A glutamate projects from a helix of the target, a CheX-like chemotaxis phosphatase domain from Eubacteriales, offering a negative charge beside a patch of largely nonpolar side chains. The binder facing it is a 122-residue nanobody. All structures and outcomes described here are predictions from a structural model, and none has been verified by measurement.

Target sequence: MEMDMVSKAFEQAFVSVSQKLLGLQLQRRKQDNGIFLQQPVRQIMICTSGYLRMEIICDMPESMVLQIVSKMYGGGLPPDEQIPLYIKEYINIVCGHGVSSLNNTLKKVSRLSVPFYQSEIRHEDVMKEQMDVIFDTEIGTMQVELHYSGVE

Starting nanobody: EVQLQASGGGFVQPGGSLRLSCAASGSLRRFLRVGWFRQAPGKEREFVSAIHTGGFEESYYADSVKGRFTISRDNSKNTVYLQMNSLRAEDTATYYCAPSKGSGDLDEYAYWGQGTQVTVSS

Modelled complex:
């Protein structure tokens, strides 16, 4: 039950922020029927601490990353070394809305880490409960992995 | 290397207004965000406001300045502005603008340029 509340909060954050910032329509897929993401796939991770201890991993095709970054940048692409900055900011804004929604609903405080991109990602396998949220969009399919290690 | 320079400070009476400028030596699009910070003597640096400088315009304000200060940008002039209205004595500080250091953390900015002094006489 609590994971359903969490997944709905992040689903709503992804949908609303993506539409507002990018004009990108995300539709949550109802069933995971053998998802394949177009290679190469890029990962962005952000963590929560405080009440909820989660790892949130966004998996998306590189082509999708570049299109999101282009919209964030205002057309065209920034220099290659700046691409991670823009995609991290997108994830930070989205997940900030999700955590804020959960803090209001749960009357408890959770906080976000800074995001990690690709080789910066570090996993802790302390306690695993995982729920995937899959979005189909006009620019591709992406997956959000919600890893939940518990409340503290 | 693109540099940011704050200007437009001065002396003003309580209730008055000032407009600060943060001029870049190159394209603002090279930064993810530009932020304004202030520091009064003997106090720690405090966040004032920030604005995204790319393809969308989101802005952020400290609670202490919300409703009184407005951040904006003119990318054609590579300049970010801070319009400060209804100024109070506690707004007295040196104001700095800085580019974001990285994604995700509004409090992390790469460097401090020279500031501009704002003095609100009581």
């Amino acid at each position: 039950m609590e994971m359903d509340m969490v997944s709905k909060a992040f689903e709503q954050a992804f949908v609303s922020v993506s539409q507002k910032l990018l004009g990108l329509q995300l539709q949550r897929r109802k069933q995971d029927n053998g998802i394949f993401l177009q290679q190469p796939v890029r990962q962005i991770m952000i963590c929560t601490s405080g009440y909820l201890r989660m790892e949130i991993i966004c998996d998306m095709p590189e082509s999708m990353v570049l299109q999101i970054v282009s919209k964030m940048y205002g057309g065209g692409l920034p220099p290659d070394e700046q691409i991670p900055l823009y995609i991290k900011e997108y994830i930070n804004i989205v997940c900030g809305h999700g955590v804020s929604s959960l803090n209001n609903t749960l009357k408890k405080v959770s906080r976000l880490s800074v995001p990690f991109y690709q080789s910066e990602i570090r996993h802790e396998d302390v306690m695993k409960e995982q729920m995937d949220v899959i979005f189909d969009t006009e620019i591709g399919t992406m997956q959000v992995e919600l890893h939940y290690s518990g409340v503290e | 290397e693109v540099q940011l320079q704050a200007s437009g400070g001065g002396f003003v009476q309580p209730g008055g207004s000032l407009r600060l400028s943060c001029a870049a030596s190159g394209s603002l699009r090279r930064f993810l965000r530009v932020g304004w910070f202030r520091q009064a003597p003997g106090k720690e640096r405090e966040f004032v406001s920030a604005i995204h400088t790319g393809g969308f315009e989101e802005s952020y304000y400290a609670d202490s300045v919300k409703g009184r200060f407005t951040i904006s940008r003119d990318n054609s002039k590579n300049t970010v502005y801070l319009q400060m209205n209804s100024l109070r004595a506690e707004d007295t500080a040196t104001y700095y603008c800085a580019p974001s250091k990285g994604s995700g953390d509004l409090d992390e900015y790469a460097y401090w340029g020279q500031g501009t002094q704002v003095t609100v006489s009581s």

Numbering runs sequentially along each chain, without an antibody scheme. The glutamate is the target's E89. At the start, the binder's R33 in CDR1 forms a salt bridge with it, H52 in CDR2 hydrogen-bonds to it, and L32 rests against it. Each step alters the baseline, the best design so far.

We begin with G54→S in CDR2. This form of the binder is predicted to grip the target less tightly. Glycine only grazes the target's M72, Y73 and G74, and with serine the model cannot place the binder reliably. The loop may need glycine's small size or backbone freedom here. We keep the baseline.

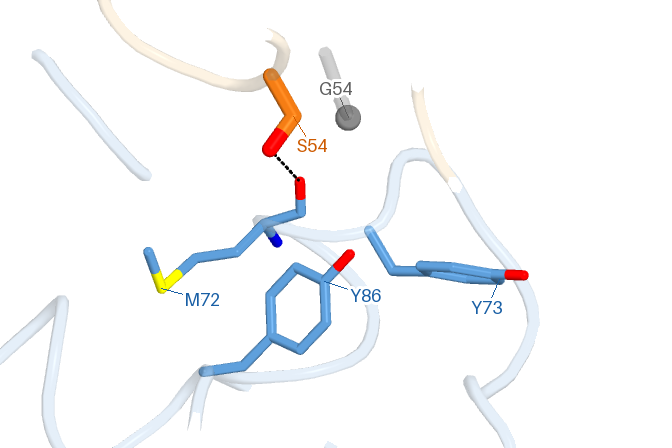
G54→S near the target's M72, Y73 and Y86, with the old side chain gray, the new one orange and target residues blue. Only one of the repeated predictions is pictured each time, with dashes for its possible hydrogen bonds; the text follows the consensus of the predictions, so the two can differ.

The next step pairs R29→L in CDR1 with E58→Y in CDR2. Modelling places the pair below the baseline. R29 lies against the target's Y73 and hydrogen-bonds to the G75 backbone, a bond leucine's side chain cannot make. E58 forms a salt bridge with the target's K20 and touches L21. The variant has no dependable pose, so we cannot divide the blame, and neither substitution stays.

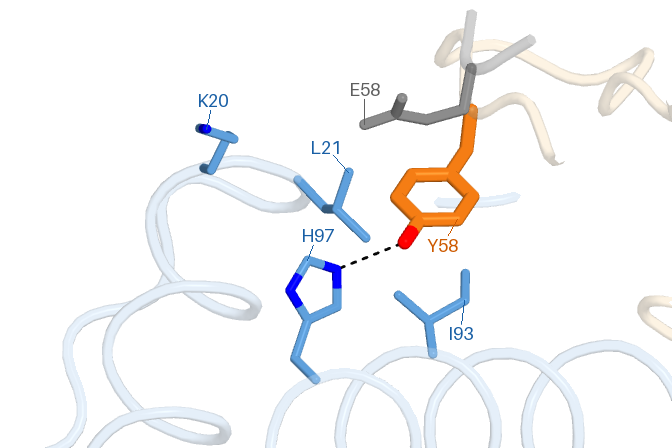
E58→Y with the target's K20, L21, I93 and H97.

Once R29→S and F56→I are introduced together, the predicted interaction persists about unaltered. Serine only brushes the target's Y73 and Y86, losing arginine's hydrogen bonds, although the binder's F31 gains a backbone bond to Y86. In CDR2, isoleucine keeps phenylalanine's contacts with the target's L21 and M72 but not I93. A tie can hide opposing effects. The baseline stands.

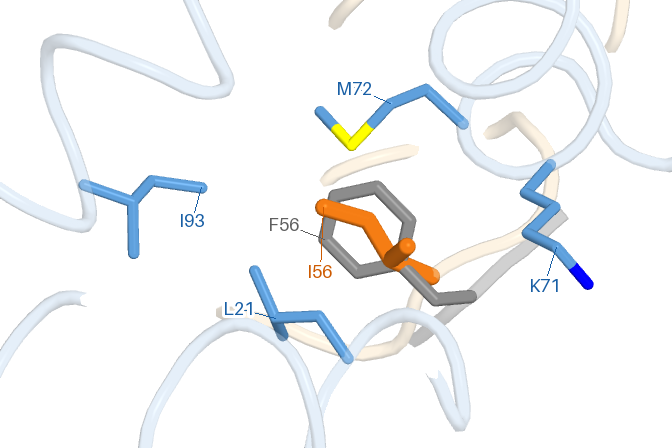
F56→I with the target's L21, K71, M72 and I93.

The F56→Y form is expected to hold the target less tightly. Phenylalanine sits among the target's nonpolar L21, M72 and I93, whereas tyrosine leaves the binder's placement uncertain. Its added hydroxyl may find neither room nor a partner there, and it is not retained.

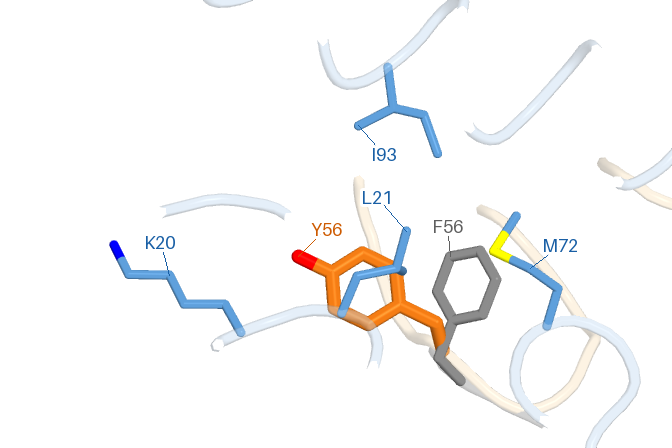
F56→Y with the target's K20, L21, M72 and I93.

Now take F56→I alone. The prediction puts it above the baseline. Isoleucine again meets the target's L21 and M72 and gives up I93, so a compact, branched shape seems to matter more than reach. The earlier tie now suggests that R29→S cancelled this benefit. I56 enters the baseline.

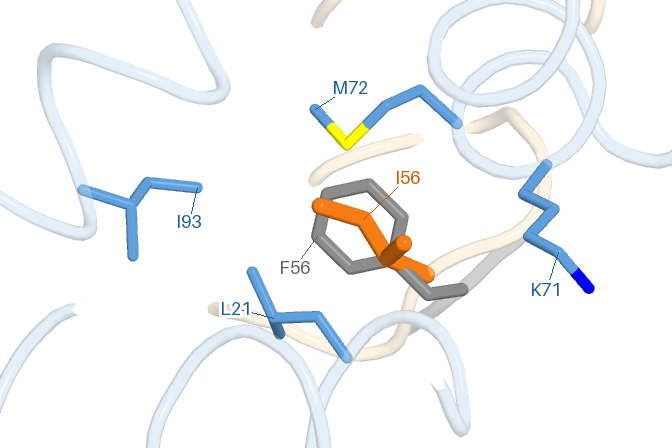
F56→I beside the target's L21, K71, M72 and I93.

With F31→D in CDR1 and the reversal I56→F, the modelled interaction weakens sharply. F31 has only slight contact with the target's Y86, I56 nestles against L21 and M72, and the variant yields no trustworthy pose. Restoring phenylalanine undoes a gain, but the size of the drop suggests that aspartate also costs something, perhaps by disturbing CDR1. Both are dropped.

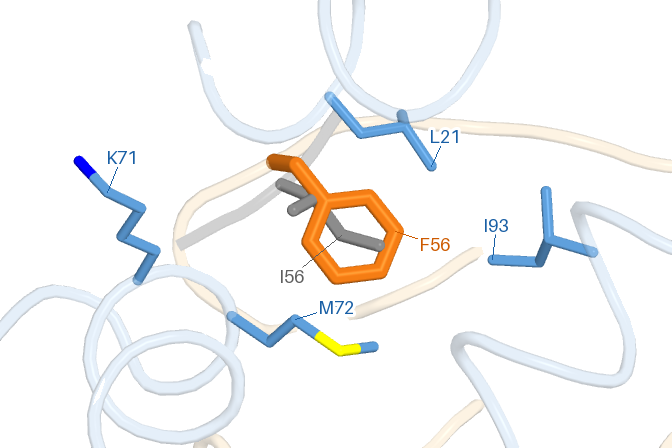
I56→F with the target's L21, K71, M72 and I93.

The form carrying I56→V and, in CDR3, G104→N is predicted to bind less tightly. Its position on the target is unresolved. Valine, one carbon smaller, may fill the space by the target's L21 and M72 less well. G104 has no steady contact, but replacing it could restrict the loop. Either could be responsible, and the baseline holds.

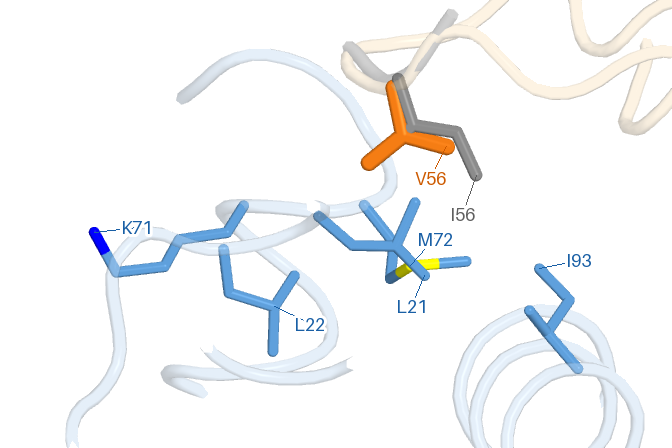
I56→V with the target's L21, L22, K71, M72 and I93.

Modelling of G55→L with I56→L ranks the pair far below the baseline. The binder's G55 makes a backbone-to-backbone hydrogen bond with the target's M72, and no convincing pose survives the change. A side chain at 55 may obstruct that close approach, while leucine at 56 branches differently from isoleucine. We keep neither.

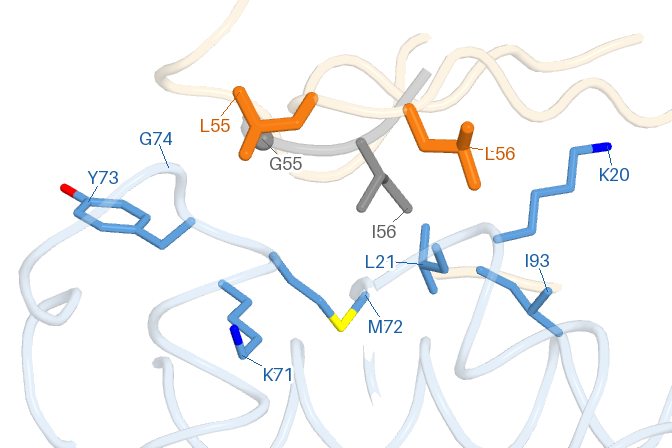
G55→L and I56→L with the target's K20, L21, K71, M72, Y73, G74 and I93.

Once R30→L in CDR1 and G55→R are introduced, the computed interaction weakens greatly. R30 merely skims the target's Q82, so the likelier cause is a bulky residue where G55 bonds to M72. Without a reliable pose this remains an inference. The baseline is unchanged.

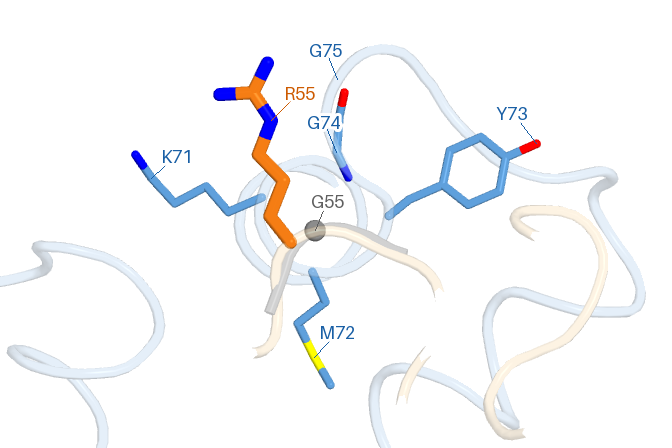
G55→R with the target's K71, M72, Y73, G74 and G75.

The R30→Y, G55→E form is predicted to grip less tightly. The binder adopts a different pose: residue 30 leaves the target's Q82 for G96, and residue 55 loses its bond to M72 and only brushes E89 and V114. The pair is discarded. Three replacements of G55 have now accompanied losses, which points toward glycine, although none was tested alone.

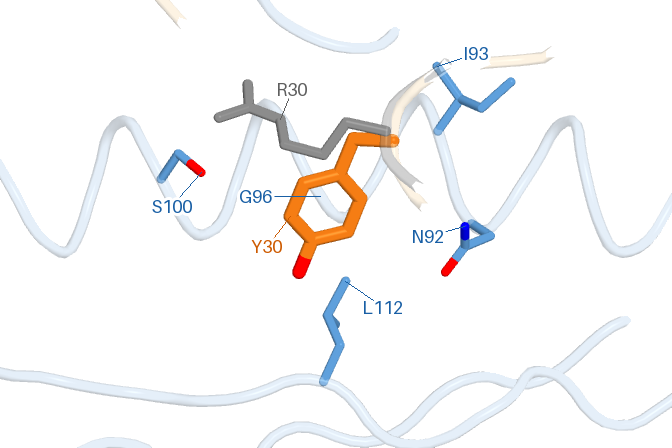
R30→Y with the target's N92, I93, G96, S100 and L112, the old binder overlaid on the new pose.

Next come L32→M in CDR1 and K101→Y in CDR3. The model places them above the baseline. Methionine preserves leucine's contacts with the target's Y86 and E89, while tyrosine settles against L85, which lysine hardly reaches. An aromatic ring plausibly covers that leucine better than a charged chain does. The binder's framework Y60 also gains a hydrogen bond to E89, and its E58 slips away from the target's L21. Both substitutions carry forward and share the credit.

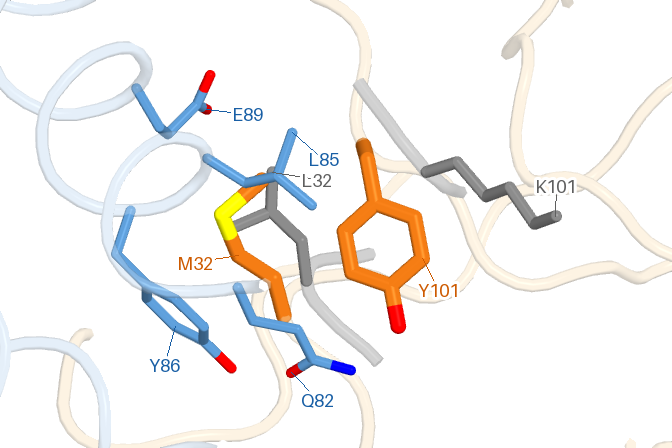
L32→M and K101→Y with the target's Q82, L85, Y86 and E89.

With R33→K and E58→Y, the predicted interaction strengthens greatly. Lysine keeps the salt bridge to the target's E89 and also lies against it. E58 by now only grazes the target's K20, L21 and H97, whereas tyrosine lays its ring against L21 and I93 and hydrogen-bonds to H97. That suits a nonpolar patch with a polar edge. The binder's M32 also reaches the target's L85. Both substitutions join the baseline, with their separate effects unknown. Notice that E58→Y lost earlier, with a different partner and background: a losing pair does not condemn each member.

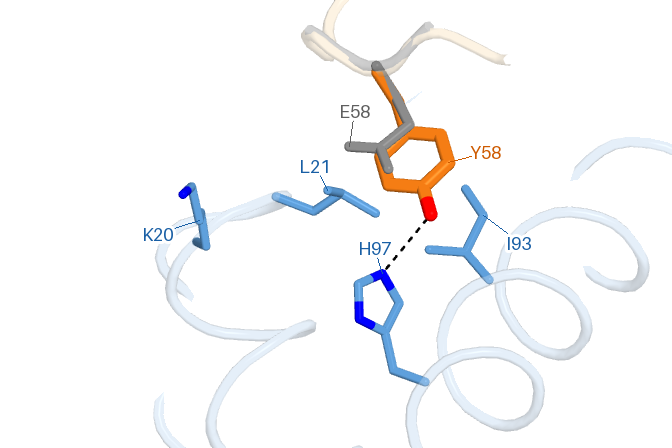
E58→Y beside the target's K20, L21, I93 and H97.

The form with R30→S and, in CDR3, S103→V is expected to grip about as tightly. Residue 30 loses its faint touch on the target's Q82, while valine turns light contacts with N92, V114 and P115 into closer packing. Added contact need not bring a net gain, and the baseline stays.

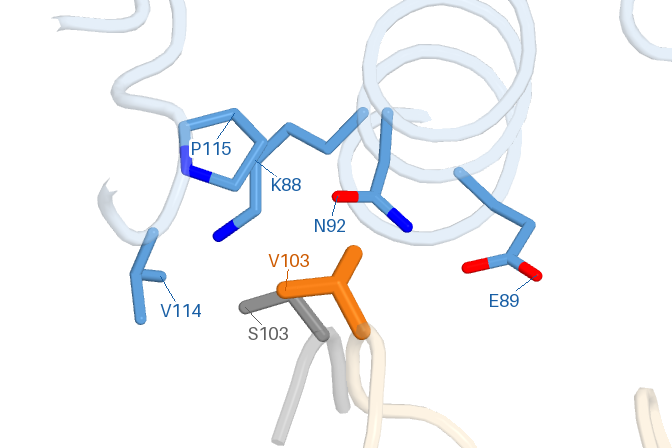
S103→V with the target's K88, E89, N92, V114 and P115.

Modelling of K33→H with H52→Y places the pair far below the baseline. At 33, a hydrogen bond replaces the salt bridge to the target's E89. At 52, tyrosine loses histidine's hydrogen bond to E89, though it still touches that residue, contacts M72 and Y86, and bonds to the M72 backbone. The binder's R29 also loses its bond to the target's G75. Histidine is usually neutral, so the new contacts probably fail to repay poorer pairing of the glutamate's charge. Neither substitution is kept.

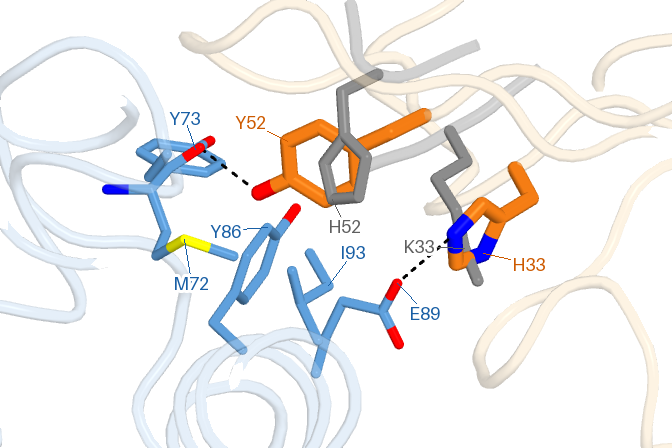
K33→H and H52→Y with the target's M72, Y73, Y86, E89 and I93.

Once D105→G and A110→G are introduced in CDR3, the modelled interaction strengthens. Neither position touches the target steadily before or after, and the binder's K33 even loses its packing against the target's E89, though the salt bridge remains. The contacts do not explain this gain; added flexibility or removal of a negative charge might. Both glycines are kept.

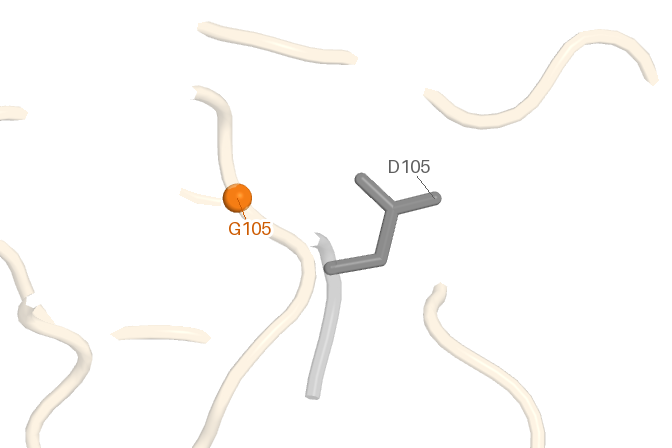
D105→G, with the old binder overlaid on the new pose and no target residue near enough to draw.

This baseline is the best design overall, carrying L32→M, R33→K, F56→I, E58→Y, K101→Y, D105→G and A110→G. It is predicted to bind far better than the start, with a confidently modelled interface.

Final nanobody: EVQLQASGGGFVQPGGSLRLSCAASGSLRRFMKVGWFRQAPGKEREFVSAIHTGGIEYSYYADSVKGRFTISRDNSKNTVYLQMNSLRAEDTATYYCAPSYGSGGLDEYGYWGQGTQVTVSS

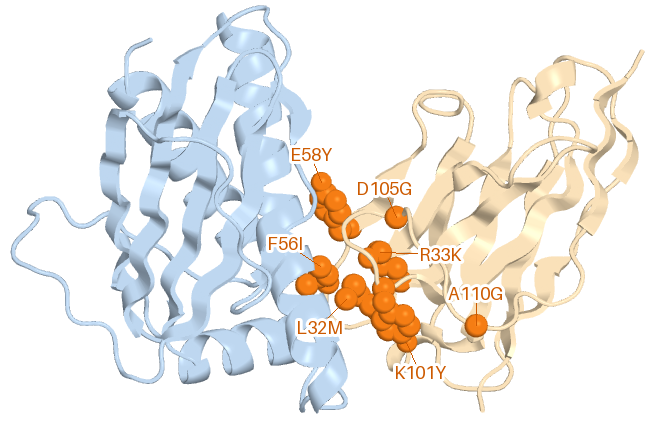
The final complex, with the target pale blue, the binder pale orange and side chains that differ from the start as orange spheres.

What does this target want? The predictions favor surrounding its E89 with a positive charge at binder position 33 and hydrogen bonds from H52, Y60 and the G104 backbone. They favor isoleucine at 56 against the target's L21 and M72, and tyrosine at 58, covering L21 and I93 while bonding to H97. The binder's R29 supplies hydrogen bonds to the target's backbone from Y73 to G75, a flexible nonpolar M32 covers L85, Y86 and E89, and a small S103 suffices against N92 and P115. Tyrosine at 101 and glycines at 105 and 110 belong to favored pairs, though their own roles are less clear.

The predictions disfavor serine in place of G54 and aromatic rings at 56. On the less certain evidence of paired substitutions, they also argue against adding a side chain at 55, shortening R29, putting an acid at 31, or giving up the charge and hydrogen bond that positions 33 and 52 offer to the target's E89.